# Reshaping a Nanobody Interface on the KH-like Domain of GTPase Der

The KH-like domain of GTPase Der from *Helicobacter pylori* offers its binder a mixed surface: a helix with polar and greasy side chains, strands that expose tyrosines, and loops and a chain end rich in lysine. The binder is a nanobody, which meets this surface mainly through its three variable loops, CDR1 to CDR3. Structures and outcomes alike are computed by a prediction model; nothing here was measured in a binding experiment.

Target sequence: KRIPTSLLNSVINQATQKHPLPSDGGKLVKVYYATQFATKPPQISLIMNRPKALHFSYKRYLINTLRKEFNFLGTPLILNAKDKK

Starting nanobody sequence: QVQLVESGGGLVQAGGSLRLSCAVSGRTSDIILVGWFRQAPGKEREFVAGITWSGSNTYVADSAKGRFTISRDNAKNSVYLQMDSLKPEDTALYYCAALVPLSGSSASFVQTKWYWGQGTQVTVSS

This is the structural model for those sequences.
């Protein structure tokens, strides 16, 4: 199953508005883009300024949000973060 | 503000190879990612491959893994898509696009925009 990219980015944006990413040593942690590059299993990359600051608990929050919104319940969903630089 | 010009498309037999080039010009300092997309007639435009502007990270769609390679020449503002083992289903108009932030922001999610090239046709005959 492939999520439309605009909808994927909208859902990630809403999730980060509801629960902002924690700062990393006083520095803002930002998401610039989300892209799904695989479907078996679904794999999504976030482009971030500080990908190492995407800790397990926040990653799980995003995964759970995506599973609910897009009906991936019971499906493995891979989410990773990549540096914009 | 950002301009992209694709080249390298053409007619090739199945199993053959093509190398697409994307010349990127204009205000390039803010580019996050350059990607290749394709659109076959009657289908939606789909992501094929992408590379961060620094060149440090690449992304390749499942349909292209093992066959297509994206790269960037650090000395040039050019991005390349090497397409090997081409199949008739790879026939499409291939677009280069650059992802750019719209403004600086304190928000956790940054608003962004894609700038698009005009496309280059790839036709794979059996």
């Amino acid at each position: 199953k492939r999520i439309p990219t605009s909808l994927l980015n909208s859902v990630i944006n809403q999730a980060t508005q509801k629960h902002p990413l924690p700062s990393d040593g006083g520095k803002l942690v930002k998401v610039y883009y989300a892209t799904q590059f695989a479907t078996k299993p679904p794999q999504i990359s976030l482009i971030m300024n500080r990908p190492k600051a995407l800790h397990f608990s926040y990653k799980r929050y995003l995964i759970n949000t995506l599973r609910k919104e897009f009906n991936f319940l019971g499906t493995p969903l891979i989410l990773n973060a990549k540096d914009k630089k | 503000q950002v301009q992209l010009v694709e080249s390298g498309g053409g007619l090739v037999q199945a199993g053959g190879s093509l190398r697409l080039s994307c010349a990127v010009s204009g205000r390039t300092s803010d580019i996050i990612l350059v990607g290749w997309f394709r659109q076959a007639p009657g289908k939606e435009r789909e992501f094929v491959a992408g590379i961060t502007w620094s060149g440090s990270n690449t992304y390749v769609a499942d349909s292209a893994k093992g066959r297509f390679t994206i790269s960037r020449d650090n000395a040039k503002n050019s991005v390349y898509l090497q397409m090997d083992s081409l199949k008739p289903e790879d026939t499409a108009l291939y677009y280069c696009a650059a992802l750019v932030p719209l403004s600086g922001s304190s928000a956790s999610f940054v608003q962004t925009k894609w700038y698009w090239g005009q496309g280059t046709q790839v036709t794979v005959s059996s």

Residues are numbered sequentially along each chain, not by an antibody scheme. In the starting model, binder CDR1 residues I32 and L33 lie against target Y32 and I47. CDR2 follows the target's lysine-rich end, K82 to K85. In CDR3, binder F109 sits among target N9, I12, N13 and V31, while its neighbors S108 and V110 pair backbone to backbone with V31.

## I32->L + S54->G + N57->L

This candidate changes one CDR1 residue and two CDR2 residues. Its predicted affinity class is compromised, and by a large margin, so the starting design remains the best design so far. There, I32 packs against target Y32, S54 lies against K85, and the N57 side chain hydrogen-bonds to the backbone of D83. The model places none of the replacements reliably. A likely contributor is L57, whose side chain cannot form that hydrogen bond.

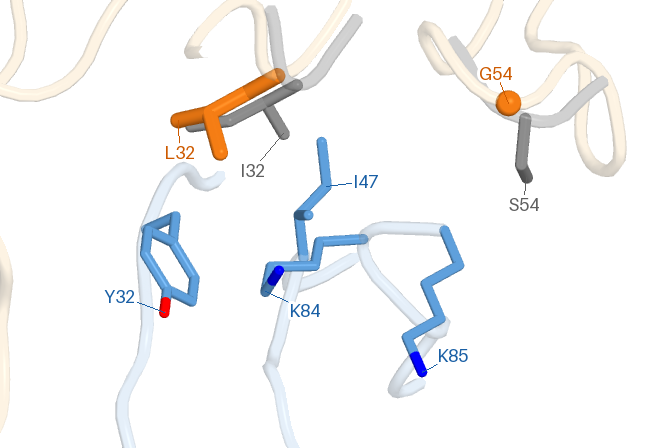
I32->L and S54->G, shown with target residues Y32, I47, K84 and K85; the old side chain is gray, the new one orange and the target blue. Dashes in these pictures mark polar contacts in a single prediction; the text counts only contacts that most of the models share.

## L99->I + S106->D

Both replacements fall in CDR3. The variant's affinity for the target is predicted to decrease, plainly but not drastically, and the best design so far is kept. Its L99 packs on target Y33, and S106 only grazes L28. Neither new residue has a dependable position. Perhaps the charge of D106 is poorly suited to a spot beside a greasy leucine, though the two changes are not separated.

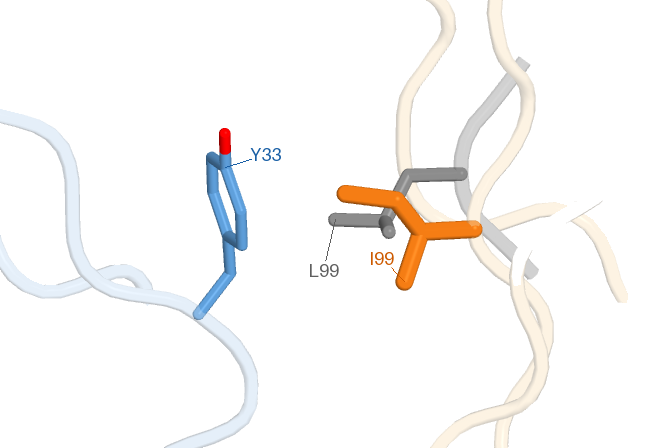
L99->I, shown with target residue Y33.

## I32->D + N57->T + S106->D

One replacement falls in each CDR. Carrying all three, the modelled complex appears far less stable than the best design so far, which stands. I32 had packed on target Y32, N57 had bonded to the D83 backbone, and S106 had brushed L28; the new contacts cannot be read with confidence. One plausible cause is D32, which puts a charge where a nonpolar side chain had faced an aromatic ring.

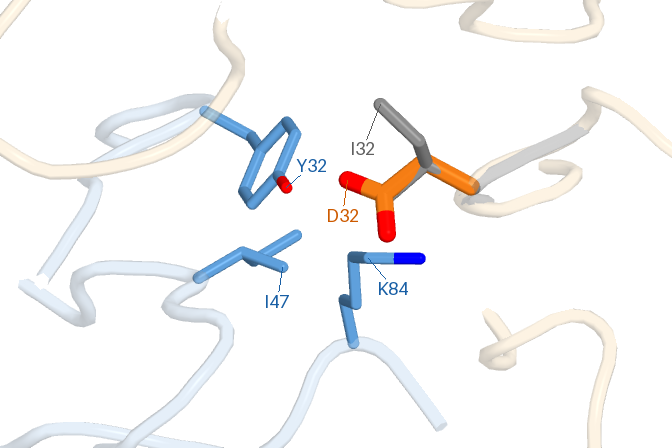
I32->D, laid onto the earlier design's pose, with target residues Y32, I47 and K84.

## S105->Y + S108->F + F109->V

Three CDR3 positions change together. My guess from the prediction is that this set weakens binding severely; the best design so far is unchanged. In it, the backbone of S105 hydrogen-bonds to target K30. S108 packs on T16 and L21, and its side chain bonds to the L21 backbone. F109 fills the space around N9, I12, N13 and V31. No reliable arrangement replaces these contacts. F108 lacks the hydroxyl that served L21, which may be part of the loss.

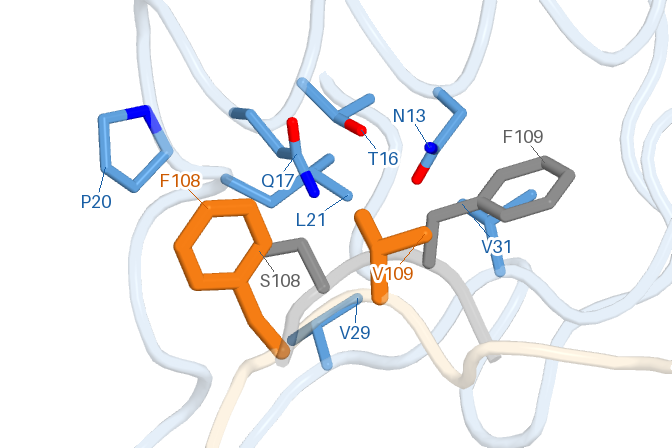
S108->F and F109->V, shown with target residues N13, T16, Q17, P20, L21, V29 and V31.

## N57->S + S108->Y + F109->G

Here a CDR2 replacement joins two in CDR3. The predicted affinity class is again strongly compromised, and the candidate is set aside. The D83 bond from N57, the T16 and L21 contacts of S108 and the broad packing of F109 all lack a trustworthy successor. Glycine has no side chain to occupy the place of F109, a probable contributor, but the shared changes prevent a firm assignment.

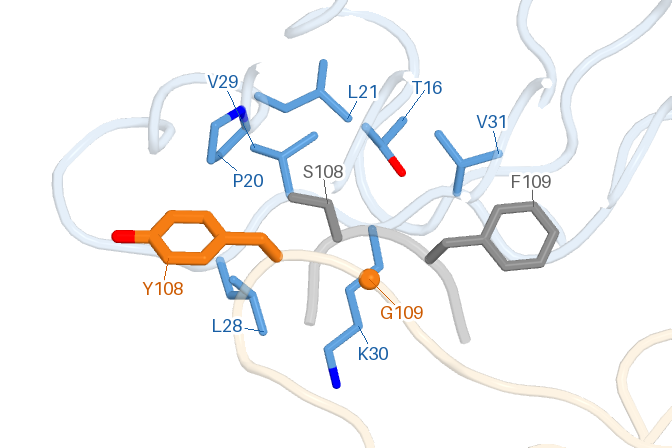
S108->Y and F109->G, shown with target residues T16, P20, L21, L28, V29, K30 and V31.

## F109->Q + V110->E

These neighbors sit in the middle of the CDR3 contact. The variant's affinity is predicted to fall sharply, so the best design so far keeps both original residues. F109 packs on target N9, I12, N13 and V31; V110 packs on K30 and Y32 and pairs with the V31 backbone. The replacements have no well-defined pose. Polar Q109 is probably a poor substitute for an aromatic ring beside I12 and V31.

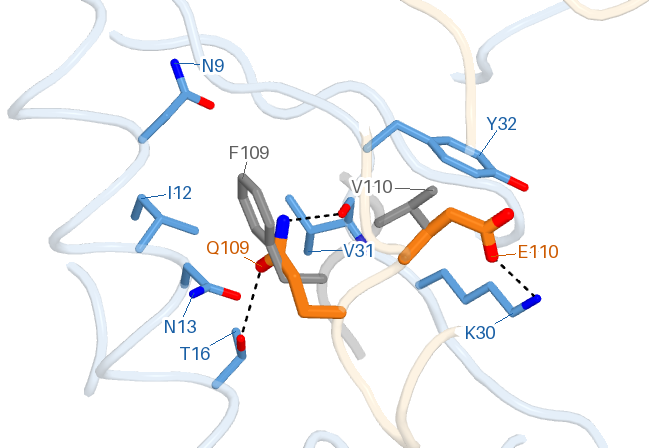
F109->Q and V110->E, shown with target residues N9, I12, N13, T16, K30, V31 and Y32.

## S54->E + S106->N

One replacement is in CDR2, the other in CDR3. Carrying them, the complex is predicted to be more stable than the best design so far, and the pair is carried forward. The listed contacts hardly move: residue 54 still packs on target K85, and residue 106 still only skims L28. A negative glutamate beside a positive lysine offers a reasonable explanation, although the contribution of N106 is not isolated.

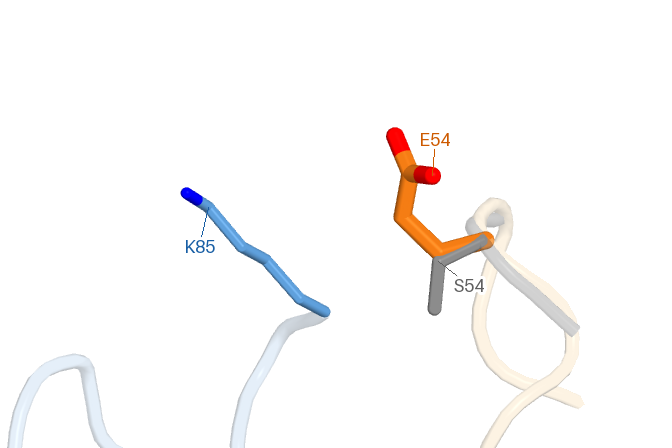
S54->E, shown with target residue K85.

## N57->R + L99->R

This candidate places an arginine in CDR2 and another in CDR3. My guess, following the model, is that the pair greatly weakens binding, and it is not adopted. N57 packs on target K82 and bonds to the D83 backbone, while L99 packs on Y33. Both arginines lack a confident placement. Repulsion between R57 and the like-charged K82 may contribute.

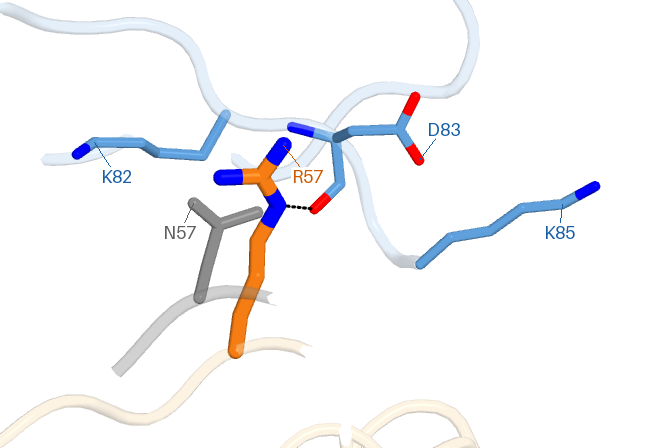
N57->R, shown with target residues K82, D83 and K85.

## T52->D + F109->T

A CDR2 position changes along with the central CDR3 phenylalanine. The predicted affinity class is heavily compromised, leaving the best design so far in place. T52 packs on target K84 and its side chain bonds to the K85 backbone, contacts that cannot be traced in the new model. An acidic D52 near lysines might have been expected to help, so charge alone does not account for the result. Threonine's smaller, nonaromatic side chain at 109 is a likelier weakness.

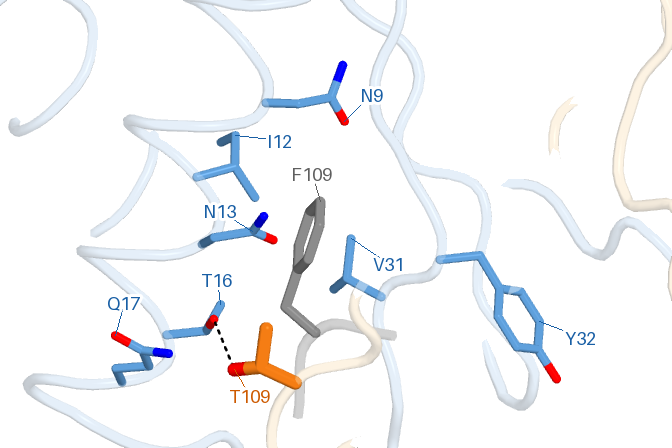
F109->T, shown with target residues N9, I12, N13, T16, Q17, V31 and Y32.

## S56->R + S108->P

CDR2 and CDR3 each receive one replacement. The variant's affinity is predicted to decrease, by a plain rather than large step, and neither change is kept. This time the contacts are legible. R56 packs on target K85 and pairs with its backbone, but the side-chain bond from S56 to that backbone is gone. P108 keeps T16 and the V31 backbone pairing but gives up L21, both the packing and the hydrogen bond. Loss of the serine hydroxyl at 108 plausibly matters.

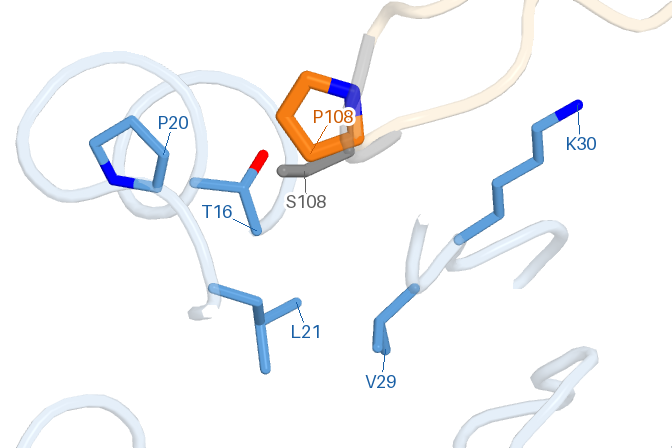
S108->P, shown with target residues T16, P20, L21, V29 and K30.

## L99->M + S108->L + V110->A

All three replacements are nonpolar and lie in CDR3. With them, the modelled complex appears much less stable than the best design so far, which is retained. The original residues reach Y33 through L99, T16, L21 and V31 through S108, and K30, Y32 and V31 through V110. The variant's own contacts are unresolved. Alanine offers less surface than valine at 110, one possible reason among three changes.

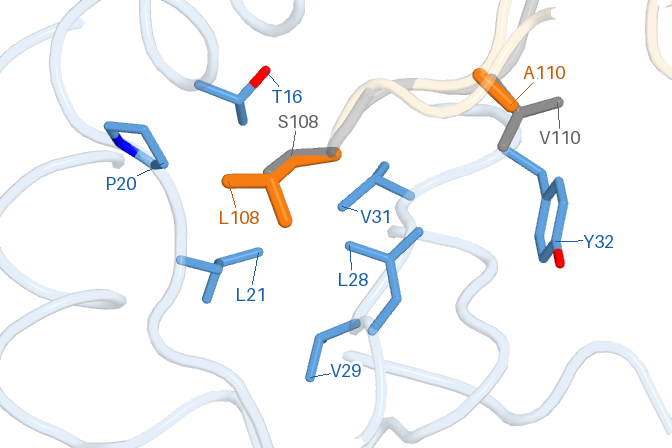
S108->L and V110->A, shown with target residues T16, P20, L21, L28, V29, V31 and Y32.

## Y59->L + T112->F

One replacement is at the end of CDR2, the other late in CDR3. My guess from the computed result is that together they strengthen binding, and both join the best design so far. L59 keeps its packing on target K82 but gives up S45 and I47. F112 packs on N9 and Y33, which T112 had scarcely reached. Elsewhere, binder L33 shifts from I47 to Y33, and N106 gains hydrogen bonds to N13. The added aromatic surface at 112 may outweigh what residue 59 loses.

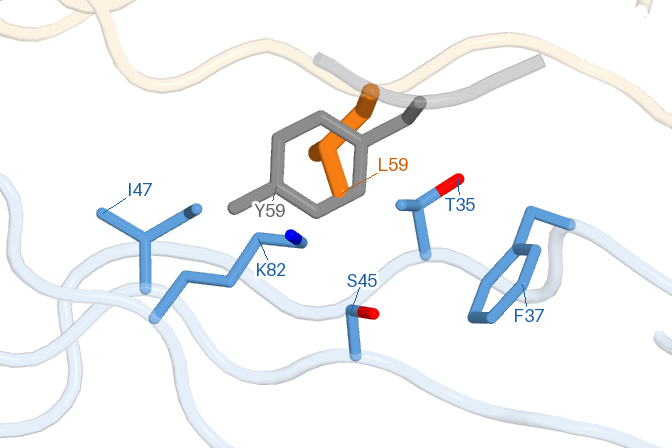
Y59->L, shown with target residues T35, F37, S45, I47 and K82.

## V34->T + A107->P + Q111->N

The first replacement is in CDR1, the others in CDR3. The predicted affinity class is improved, and all three are carried forward. P107 now packs on target L28, where A107 had made only passing contact with V29 and K30. T34 has no steady contact, and N111, like Q111, merely skims N13. Binder D62, itself unchanged, gains a salt bridge with R2 and packing on F37. Nonpolar contact at L28 is a sensible partial explanation, but no single change can claim the gain.

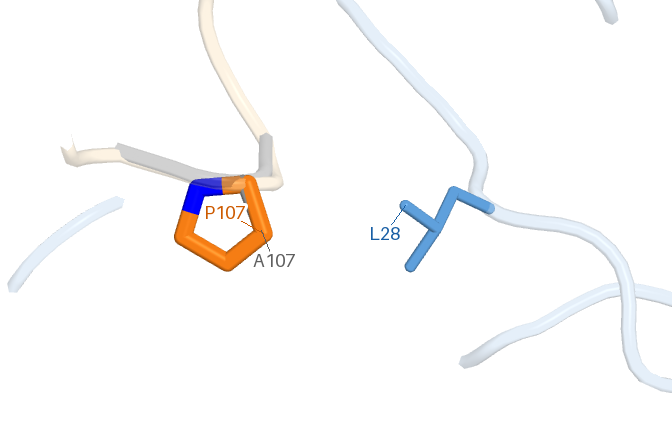
A107->P, shown with target residue L28.

## S56->E + F109->Q

This candidate pairs a CDR2 glutamate with a CDR3 glutamine. The variant's affinity for the target is predicted to decrease greatly, so S56 and F109 stay. S56 bonds to the K85 backbone through both its own backbone and its side chain; F109 retains its packing on N9, I12, N13 and V31. The replacements cannot be placed securely. As in the earlier candidate with Q109, a polar chain probably serves poorly in the aromatic ring's position.

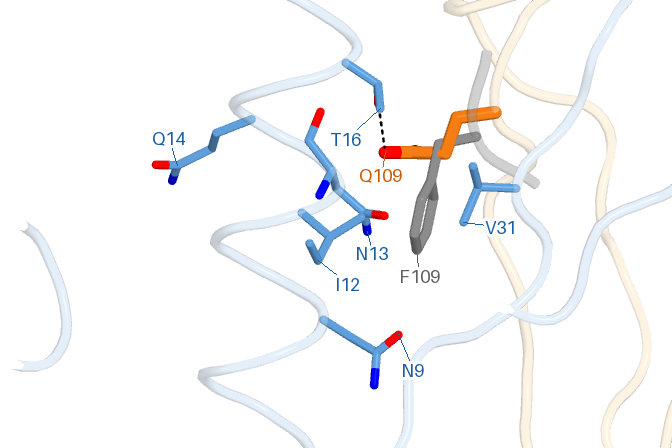
F109->Q, shown with target residues N9, I12, N13, Q14, T16 and V31.

## S56->E + L99->F + P107->D

One CDR2 and two CDR3 residues change. Carrying them, the complex is predicted to be far less stable than the best design so far, which remains as it was. The K85 bonds of S56, the packing of L99 on Y33 and that of P107 on L28 have no clear replacement. D107 sets a charge against nonpolar L28, a likely handicap, though its share cannot be measured here.

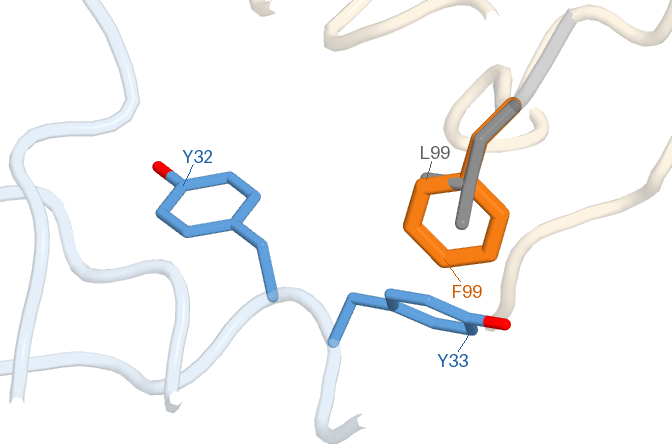
L99->F, laid onto the earlier design's pose, with target residues Y32 and Y33.

## I32->A + T52->S + S105->T

Each replacement is modest in chemical character. My guess, based on the model, is that the set nevertheless weakens binding strongly, and none is kept. I32 packs on target Y32 and K84, T52 packs on K84, and S105 just touches Q17. The variant's pose is too uncertain to compare in detail. Alanine's smaller side chain at 32 could leave contact unmade, but the size of the drop is not explained by the contacts.

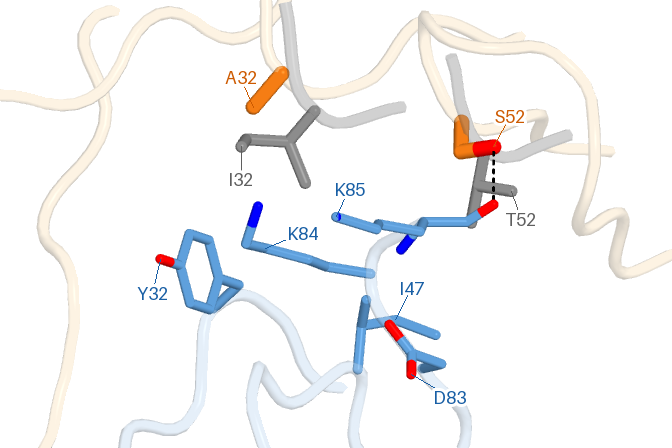
T52->S and I32->A, shown with target residues Y32, I47, D83, K84 and K85.

## P107->S + F109->L + N111->K

Three CDR3 positions change again. The predicted affinity class is severely compromised, and the best design so far is untouched. P107 had packed on target L28, F109 on N9, I12, N13 and V31, and N111 had barely met N13; the new positions are unreliable. L109 is nonpolar but lacks an aromatic ring, which suggests that greasiness alone may not suffice there.

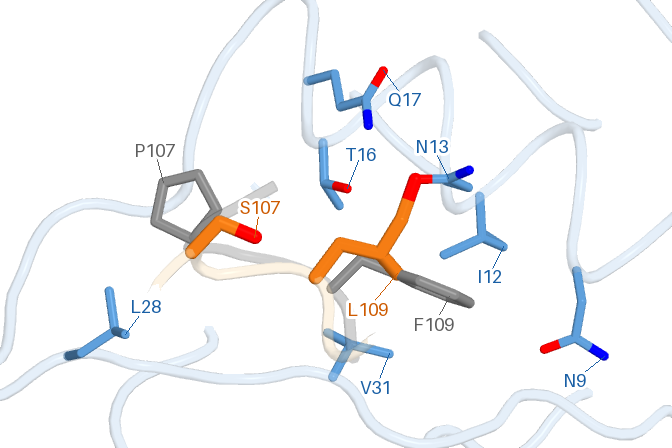
F109->L and P107->S, shown with target residues N9, I12, N13, T16, Q17, L28 and V31.

## E54->P + T58->V + L59->G

All three replacements lie in CDR2. The variant's affinity is predicted to decrease by a large amount, so the original trio is retained. E54 packs on target K85, L59 packs on S45 and K82, and T58 comes only marginally near K82. None of the new residues settles into a credible pose. Proline removes the charge facing K85, and this may be one source of the loss.

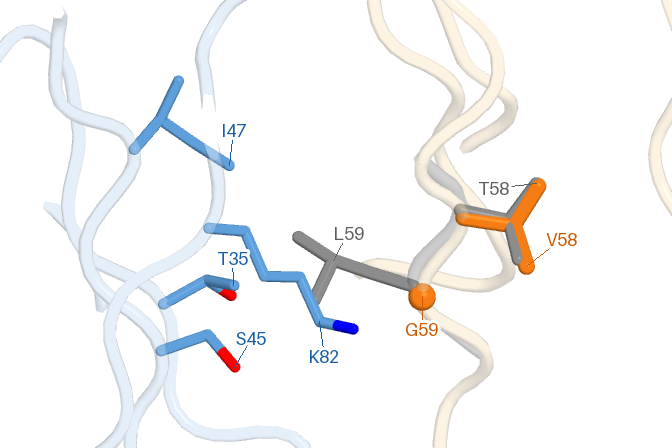
L59->G and T58->V, laid onto the earlier design's pose, with target residues T35, S45, I47 and K82.

## The overall best design

The best design overall combines S54->E, S106->N, Y59->L, T112->F, V34->T, A107->P and Q111->N. It is predicted to bind far better than the starting design, with a confidently modelled interface. Whether it binds in reality is unknown.

Final nanobody sequence: QVQLVESGGGLVQAGGSLRLSCAVSGRTSDIILTGWFRQAPGKEREFVAGITWEGSNTLVADSAKGRFTISRDNAKNSVYLQMDSLKPEDTALYYCAALVPLSGSNPSFVNFKWYWGQGTQVTVSS

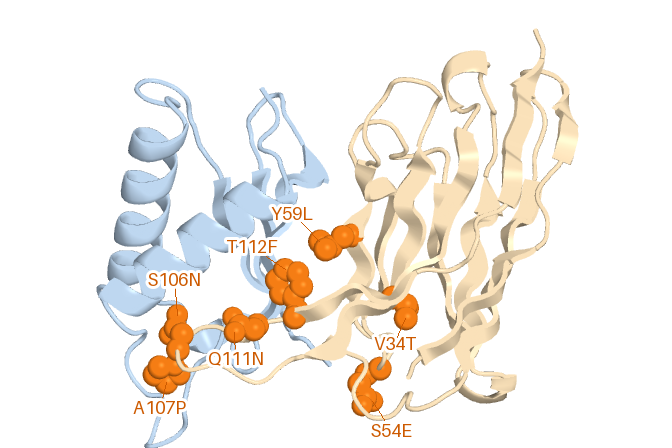
The whole final complex, with the target pale blue, the binder pale orange and the side chains that differ from the start as orange spheres.

## What this target wants from a binder

The predictions favor a CDR3 centered on F109, packed among target N9, I12, N13 and V31. Valine, glycine, glutamine, threonine and leucine there all appear in strongly weakened candidates, always with other changes, so a large aromatic is the safest choice. Beside it, S108 suits a small side chain with a hydroxyl that can reach the L21 backbone, and V110 suits a nonpolar one; bulky or hydroxyl-free replacements at 108, and glutamate or alanine at 110, are best avoided.

Around this center, the model favors leucine at 99 and phenylalanine at 112 against Y33, proline at 107 against L28, and neutral asparagine rather than aspartate at 106. In CDR1, isoleucine at 32 suits Y32 and K84.

Along the lysine-rich end, the predictions favor glutamate at 54 facing K85, but not acid everywhere: glutamate at 56 and aspartate at 52 occur only in weakened candidates. Keep S56, T52 and N57, whose modest polar side chains fit the K82 to K85 stretch, and leucine at 59 rather than glycine. D62, never altered, is worth preserving for its modelled salt bridge with R2. Because every candidate combines changes, these are preferences to check one at a time, not proven rules.